Variants of an antibody Fv against Salmonella enterica exodeoxyribonuclease VIII

Our target sequence comes from exodeoxyribonuclease VIII of Salmonella enterica: MDTEKTKSLDTGTAFHCRVLEPEEFSKRFIIAPEFNRRTSAGKEEEKTFLEECARTGITVLTAEEGRKIEFMYQSVMALTECIAGEVDQ

We start from this Fv, with its heavy chain (HC) and light chain (LC) each numbered sequentially: VH: QVQLVQSGAEVKKPGASVKVSCKASGYNSPEAYMHWVRQAPGQGLEWMGRIFIDIGTTKYAPRLQDRVTMTRDTSTSTVYMELSSLRSEDTAVYYCARGDKYGLDYWGQGTTVTVSS VL: DVVMTQSPLSLPVTLGQPASISCKSSQSLLTDKDLNALNWFQQRPGQSPRRLIYEASNRASGVPDRFSGSGSGTDFTLKISRVEAEDVGVYYCMQSLETPLTFGQGTRLEIK

This is the structural model for those sequences.
Amino acid sequence: MDTEKTKSLDTGTAFHCRVLEPEEFSKRFIIAPEFNRRTSAGKEEEKTFLEECARTGITVLTAEEGRKIEFMYQSVMALTECIAGEVDQ
Amino acid sequence: QVQLVQSGAEVKKPGASVKVSCKASGYNSPEAYMHWVRQAPGQGLEWMGRIFIDIGTTKYAPRLQDRVTMTRDTSTSTVYMELSSLRSEDTAVYYCARGDKYGLDYWGQGTTVTVSS
Amino acid sequence: DVVMTQSPLSLPVTLGQPASISCKSSQSLLTDKDLNALNWFQQRPGQSPRRLIYEASNRASGVPDRFSGSGSGTDFTLKISRVEAEDVGVYYCMQSLETPLTFGQGTRLEIK
Repeated sequence: MDTEKTKSLDTGTAFHCRVLEPEEFSKRFIIAPEFNRRTSAGKEEEKTFLEECARTGITVLTAEEGRKIEFMYQSVMALTECIAGEVDQ
Repeated sequence: QVQLVQSGAEVKKPGASVKVSCKASGYNSPEAYMHWVRQAPGQGLEWMGRIFIDIGTTKYAPRLQDRVTMTRDTSTSTVYMELSSLRSEDTAVYYCARGDKYGLDYWGQGTTVTVSS
Repeated sequence: DVVMTQSPLSLPVTLGQPASISCKSSQSLLTDKDLNALNWFQQRPGQSPRRLIYEASNRASGVPDRFSGSGSGTDFTLKISRVEAEDVGVYYCMQSLETPLTFGQGTRLEIK
């Protein structure tokens, strides 16, 4: 629950950044690929990726977190278009 | 649809270097690997290495690690493969291929590199 | 490095007949859940390779169901139930268990 709780807070922060500051999102967050943890090639790839992200201080989102954020982002964009079309100010 | 478009054919002399580009276009996953695979005339496929386009980390085939360098330009979704100290045995078609967790799923059109005196 | 060995290297087939290609690895490709780190590719004349099969038996998207993969551990087979003219080309197996990724020598399928 410890590190997973911290990761949950990072997802919320990442979503807000994605929506409000898309250029900052790409500087602060990276979406990891799905690694094949059943192979030595995939384990090596995951290790290398996480070590570099730790070295550069970038926050890693899992592939699932990235898909969730993109889904929520598209939902916000769709609602914004709907509101603009219904209520033309 | 994802497309991988590579730079044009090259003719080089022994001892020179070649740099081949591979640009991803269309809709794609932001977290993909890019691999390089070459095929000498009438021969099979040889994996050269891979790069993560977003962070630039690399892994090279041990046979080539002293001569190959892979780099990327994230702003253009382009990766590069440079092979130095060229020999006639390096004459091949060079492919970029996008990786997923199972293997290689989309391939570029290939770039012919000819090394001759 | 894992050595991948294909047979036959040349495979003439009559249109409409089945074809079978063998791939053997120098070490087991079996992972801890009965999954095998084995892929099959097709390279038509003058074209780039195309993925047919991943994890030994799963067809990639858009691949006709006349293609099937089987095997486990060190012995793998690609089958084409009824060969069509468009199947002419070279077929490669590839292991993705460890780097460097390695390919079989290729099997050239021809219509006789």

All structures and binding effects here are model predictions, so experiments might show something different.

1. We begin in CDR-H2 with HC I55K. In this variant, predicted recognition of the target is far poorer than in the starting design. HC Ile55 lies against Ile30, Phe49 and Glu52 of the target, whereas the lysine variant cannot be placed on the target reliably. You might expect a lysine to pair with that glutamate, but the other neighbors are hydrophobic, and putting a charge among them probably costs more than pairing could return. We keep the isoleucine.

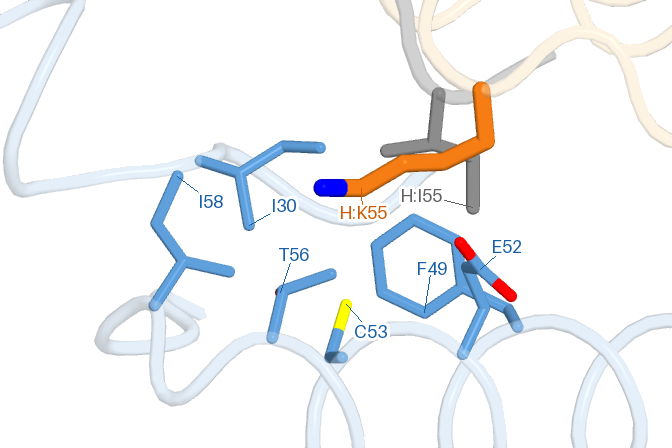
HC I55K, with the old side chain in gray, the new one in orange, and target residues including Ile30, Phe49 and Glu52 in blue. Here and below, any dashes link polar atoms that lie close in one sampled model; a bond that most other predictions lack is treated as absent in the text.

2. Now to CDR-L1. With LC T31W introduced, the computed affinity of the binder for the target falls below that of the starting design. LC Thr31 rests against Arg38 in a target loop, and with tryptophan there is no dependable bound structure to inspect. Aromatic rings can stack well on arginine, but this double ring may be too bulky for the space.

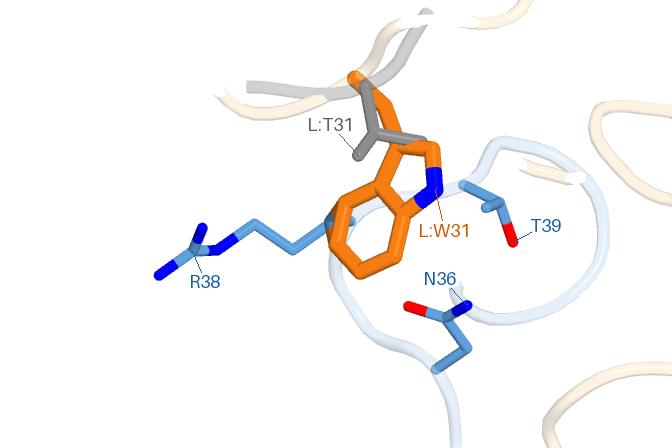
LC T31W beside target Asn36, Arg38 and Thr39.

3. At the same position comes LC T31Y. Predicted affinity following this edit, with the starting design as reference, is roughly maintained. The tyrosine keeps the contact with target Arg38, extends to Asn36 and Thr39, and forms a hydrogen bond with Asn36. A single ring therefore seems to fit, although the added contacts bring no clear advantage. Threonine stays.

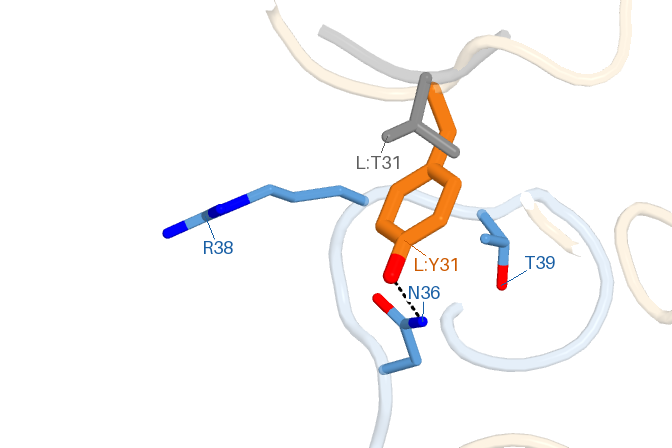
LC T31Y with target Asn36, Arg38 and Thr39.

4. Next we have HC E31N in CDR-H1 together with HC K101H in CDR-H3. Relative to the starting design, the pair likely disfavors complex formation. Beforehand, HC Glu31 touches target Ala32 and Pro33. HC Lys101 runs along target Glu34, Phe35 and Asn36, with a salt bridge to Glu34 and a backbone hydrogen bond to Asn36. Afterward, the binding geometry is uncertain. A shorter, mostly neutral histidine could struggle to replace that lysine, but this variant cannot separate the edits, and neither is kept.

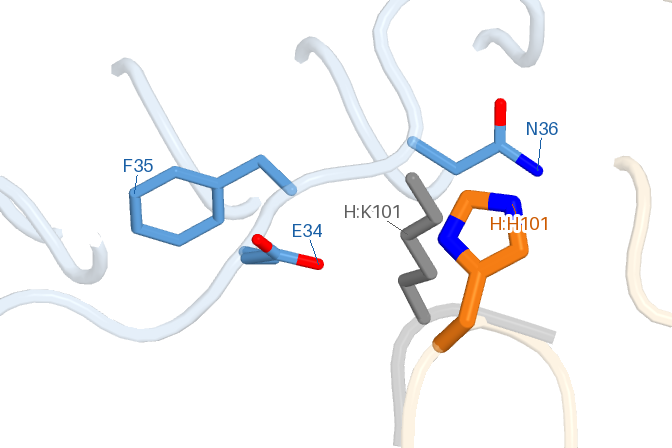
HC K101H near target Glu34, Phe35 and Asn36, with the variant superimposed on the earlier design's pose.

5. Here HC P30V in CDR-H1 accompanies LC E98F in CDR-L3. In this variant, modelled recognition of the target is much poorer than in the starting design. HC Pro30 only grazes target Ile31, and LC Glu98 only grazes target Ser40 and Ala41. Such faint contacts do not explain so large a loss, and the variant gives no trustworthy complex. An altered loop shape or an awkwardly placed phenyl ring might be responsible. We drop both edits.

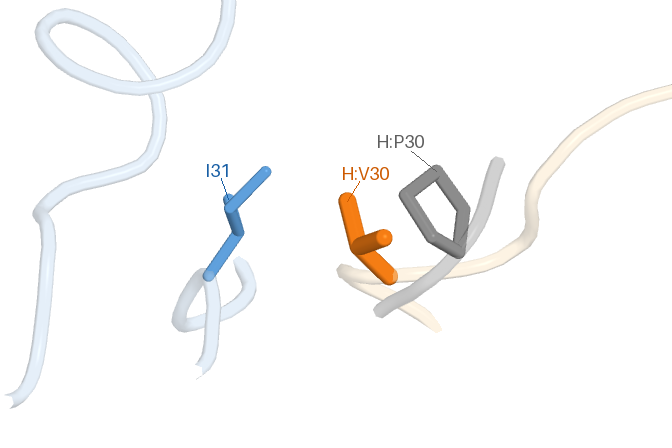
HC P30V near target Ile31, with the variant overlaid on the earlier design's pose.

6. Back in CDR-H2, we come to HC R50Y. With this edit introduced, predicted affinity rises above that of the starting design. HC Arg50 forms a salt bridge with Glu45 on a target helix, and the tyrosine simply packs against that same glutamate. Why might giving up a salt bridge help? Charged groups must shed water to meet at an interface, and a ring may cover this surface at a lower cost. We carry HC Tyr50 forward in the best design so far.

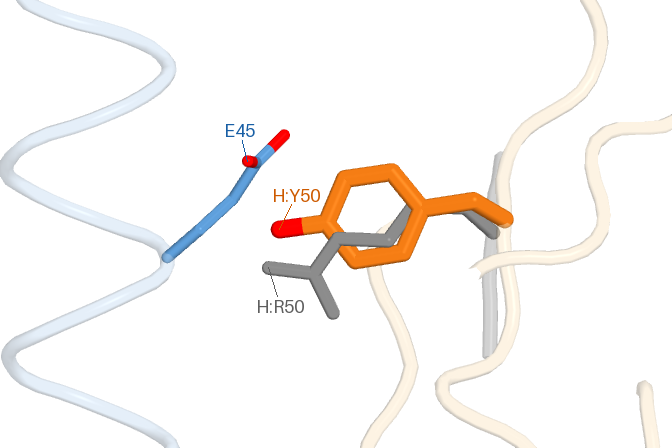
HC R50Y next to target Glu45.

7. In CDR-H3 we now take HC K101R. Expected affinity following this edit, with the best design so far as reference, decreases. HC Lys101 lies along target Glu34, Phe35 and Asn36, while the arginine variant settles into no convincing arrangement. The positive charge is preserved, so the difficulty may be shape, with the broad guanidinium group fitting this loop less well than a slender lysine. Lysine remains.

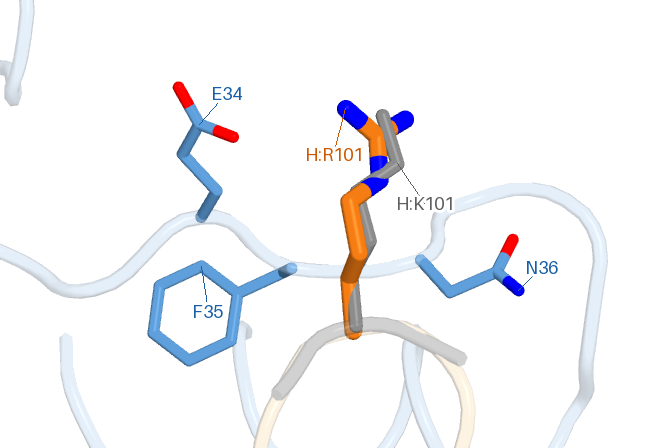
HC K101R alongside target Glu34, Phe35 and Asn36.

8. This variant combines HC F52L in CDR-H2 with LC D32N in CDR-L1. Together they likely disfavor complex formation compared with the best design so far. HC Phe52 sits against target Pro33 and Phe49, but leucine only brushes Glu45 and Phe49. Meanwhile, the salt bridge from LC Asp32 to target Arg38 dwindles to a glancing contact with asparagine. Lost aromatic packing, lost charge pairing or both could account for the result, so we retain both original residues.

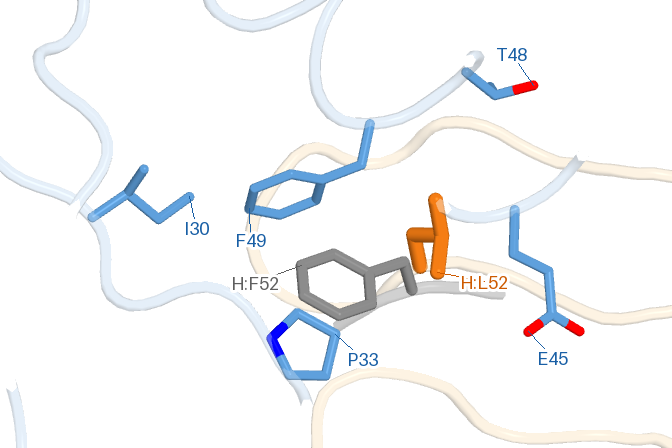
HC F52L among target Ile30, Pro33, Glu45, Thr48 and Phe49.

9. We return to CDR-H2 for HC I55F. In this variant, predicted recognition of the target is improved over the best design so far. In that design, HC Ile55 contacts target Phe49 and Glu52. Phenylalanine keeps those partners and also reaches target Ile30, Cys53 and Ile58, while nearby HC Phe52 gains a contact with Ile30. The larger nonpolar side chain appears to fill a hydrophobic patch between the target's strand and helix more completely. HC Phe55 goes forward with HC Tyr50.

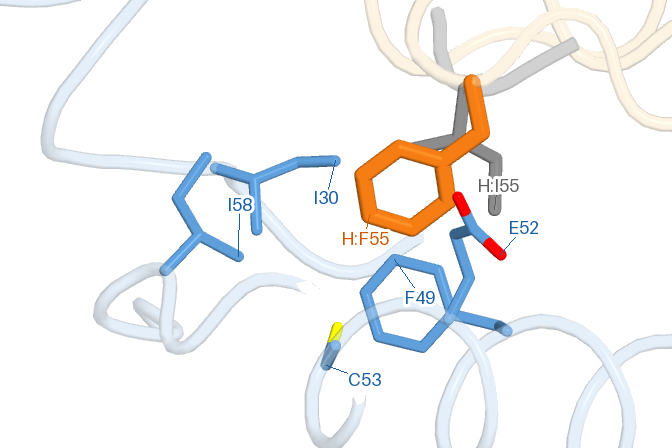
HC I55F among target Ile30, Phe49, Glu52, Cys53 and Ile58.

10. Staying in that loop, we pair HC F55W with HC K59H. With these introduced, computed affinity falls far below that of the best design so far. HC Phe55 occupies the patch we just saw, and HC Lys59 has a salt bridge with target Glu44. We get no reliable picture of their replacements at the interface. Tryptophan may overfill the patch, and histidine would probably weaken the charge pairing, but we cannot apportion the loss. Neither edit is kept.

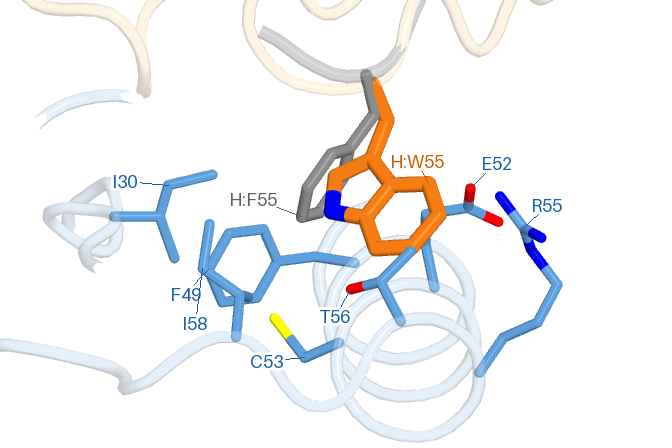
HC F55W with target residues including Ile30, Phe49, Glu52 and Cys53, the variant being superimposed on the earlier design's pose.

11. Now HC E31N in CDR-H1 comes with HC D54A in CDR-H2. Predicted affinity following these edits, with the best design so far as reference, increases. Where HC Glu31 leans on target Ile31, asparagine makes a hydrogen bond to that residue's backbone. HC Asp54 lies against target Ile30, which alanine scarcely reaches, and HC Phe55 loses touch with target Ile58. The new hydrogen bond could help, as could removing a carboxylate from beside a hydrophobic side chain. This variant alone cannot tell us which matters, and we carry both edits forward.

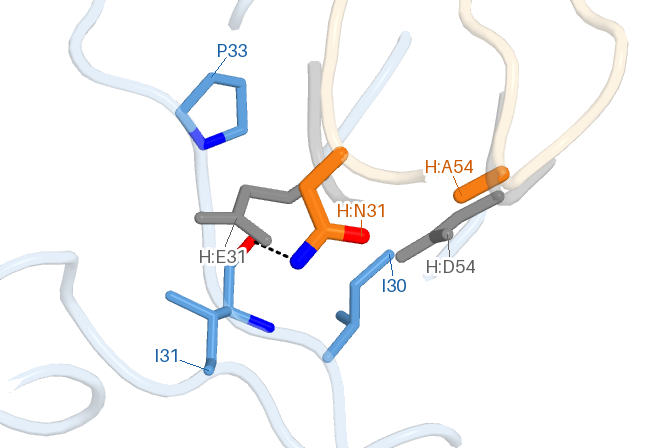
HC E31N and HC D54A with target Ile30, Ile31 and Pro33.

12. HC N31E reverses one of those edits. It likely leaves complex formation about as favorable as in the best design so far. The hydrogen bond to the backbone of target Ile31 gives way to packing against Ile30 and Ile31. Since HC Ala54 is still present, we can infer that D54A supplies most of the preceding gain, perhaps by sparing a charge from partial burial. We continue with HC Asn31.

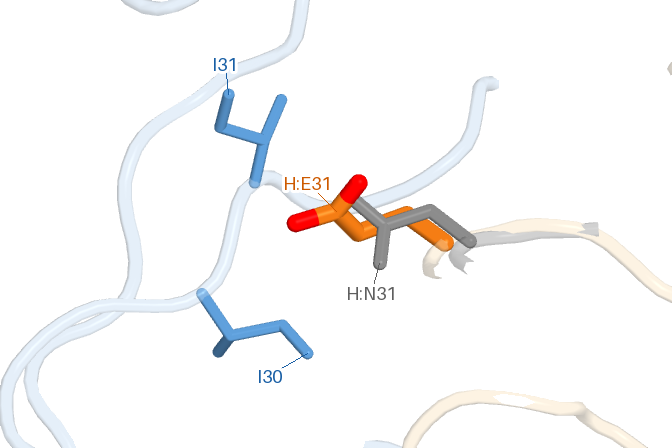
HC N31E beside target Ile30 and Ile31.

13. Next is HC K101H on its own. In this variant, modelled recognition of the target is far poorer than in the best design so far, where HC Lys101 rests on target Phe35 and Asn36. Histidine keeps contact with Asn36, makes a backbone hydrogen bond to it, and bonds to the backbone of target Glu34, but it loses Phe35. Over on the other chain, LC Asp32 loses both its packing and its salt bridge with target Arg38. Those losses apparently outweigh the new hydrogen bonds, which is a reason to look beyond the edited residue. We keep lysine.

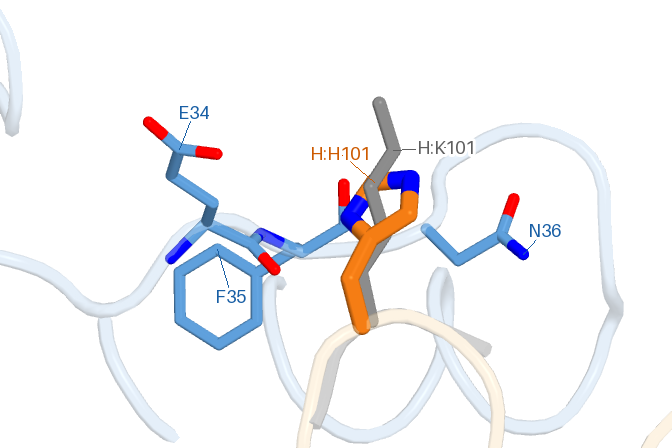
HC K101H alongside target Glu34, Phe35 and Asn36.

14. We revisit CDR-L1 with LC T31D. With this edit introduced, expected affinity falls relative to the best design so far. Like threonine, the aspartate touches target Arg38, and it adds a salt bridge to it. LC Lys33 also comes into contact with that arginine, but LC Asp32 loses its own bridge. The new carboxylate seems to take over its neighbor's partner, crowding negative charges together with no net gain in pairing. Threonine stays.

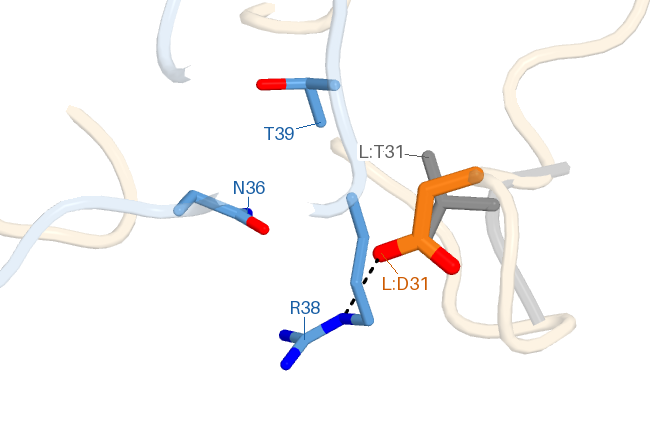
LC T31D near target Asn36, Arg38 and Thr39.

15. In CDR-H1 we have HC P30L. Computed affinity following this edit, with the best design so far as reference, is essentially maintained. Neither proline nor leucine contacts the target consistently. Elsewhere, HC Tyr27 picks up target Glu70 and HC Asn31 gains packing with target Ile31, while HC Thr57 lets go of target Glu52. Proline thus seems dispensable, though that does not tell us how valine behaves in variant 5. The edit is not carried forward.

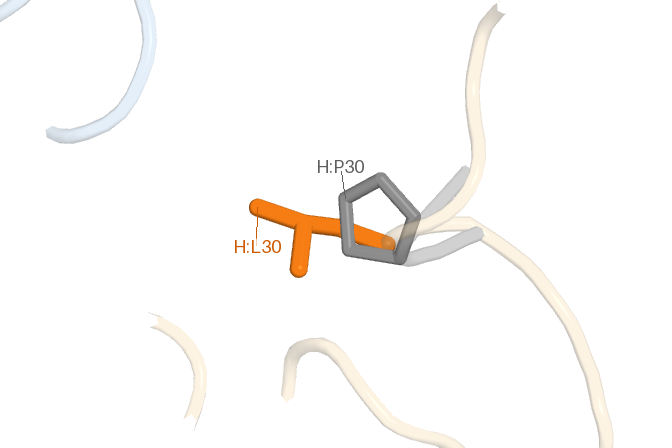
HC P30L, with no target residue near enough to be shown.

16. LC D32E lengthens an acidic side chain in CDR-L1. It likely leaves complex formation largely unaffected compared with the best design so far. Aspartate and glutamate both lie against target Arg38 and form a salt bridge with it, which suggests that the charge matters more here than the exact reach. We stay with aspartate.

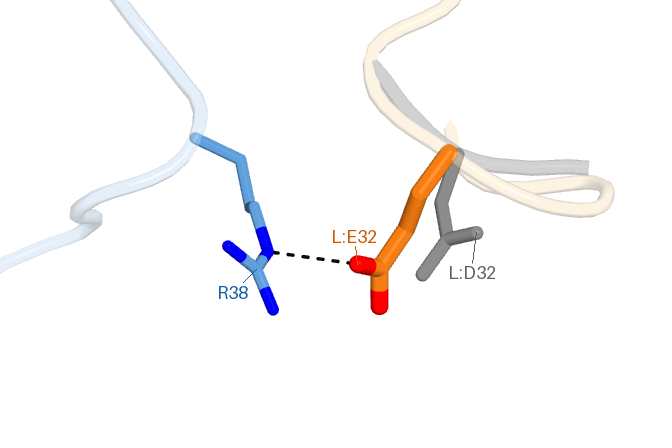
LC D32E next to target Arg38.

17. In CDR-L3 we take LC E98Q. In this variant, predicted recognition of the target is about equal to that of the best design so far. Glutamine, like glutamate, only skims target Ser40 and Ala41. The negative charge appears to contribute little, at least when a polar side chain of similar size replaces it. Glutamate is retained.

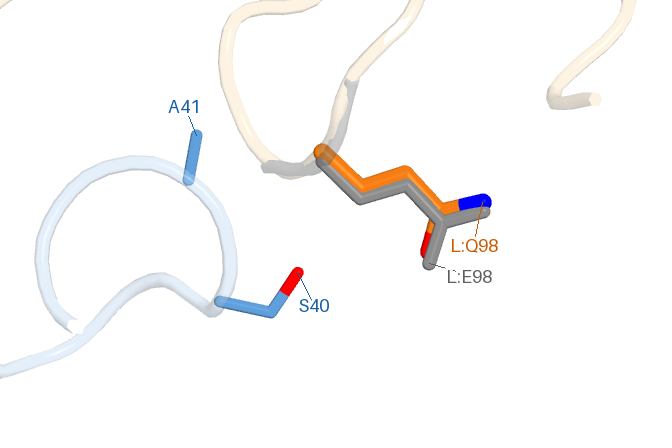
LC E98Q near target Ser40 and Ala41.

That leaves variant 11 as the best design overall. It carries HC E31N, R50Y, D54A and I55F with an unchanged LC. It is predicted to bind far better than the starting design, and confidence in its modelled interface is moderate.

Here is its sequence: VH: QVQLVQSGAEVKKPGASVKVSCKASGYNSPNAYMHWVRQAPGQGLEWMGYIFIAFGTTKYAPRLQDRVTMTRDTSTSTVYMELSSLRSEDTAVYYCARGDKYGLDYWGQGTTVTVSS VL: DVVMTQSPLSLPVTLGQPASISCKSSQSLLTDKDLNALNWFQQRPGQSPRRLIYEASNRASGVPDRFSGSGSGTDFTLKISRVEAEDVGVYYCMQSLETPLTFGQGTRLEIK

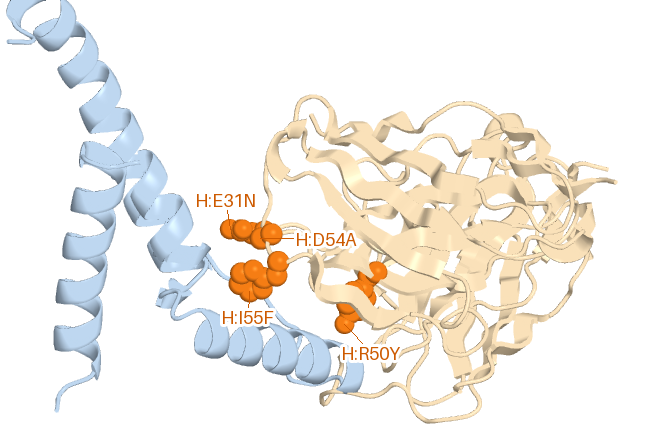
The whole final complex, with the target in pale blue, the binder in pale orange, and the side chains that differ from the start as orange spheres.

So what does this target want from a binder? Around target Ile30 and Phe49, the predictions favor nonpolar, aromatic packing from CDR-H2, supplied by HC Phe55 and HC Phe52, with a small, uncharged alanine at HC 54. Against target Glu45, they prefer tyrosine to arginine at HC 50. HC Tyr33 also covers that glutamate, along with target Pro33 and Phe35.

Along the target's loop, the predictions favor lysine at HC 101, lying against Phe35 and Asn36, and an acidic residue of either length at LC 32 to pair with Arg38. Next door, LC 31 does about equally well with threonine or tyrosine. The modelled interface also includes the salt bridge from HC Lys59 to target Glu44 and backbone hydrogen bonds from LC Leu97 to target Ser40 and Ala41, although no variant isolates their contributions. There is some freedom at the edges, with proline or leucine at HC 30, asparagine or glutamate at HC 31, and glutamate or glutamine at LC 98.

The predictions argue against lysine at HC 55, arginine or histidine at HC 101, and tryptophan or aspartate at LC 31. They also disfavor HC F55W with HC K59H, HC F52L with LC D32N, and HC P30V with LC E98F, though we can judge these only as pairs. Overall, they favor covering the hydrophobic patch while preserving the pairing with target Arg38, and an added hydrogen bond or salt bridge is no guarantee of better predicted binding.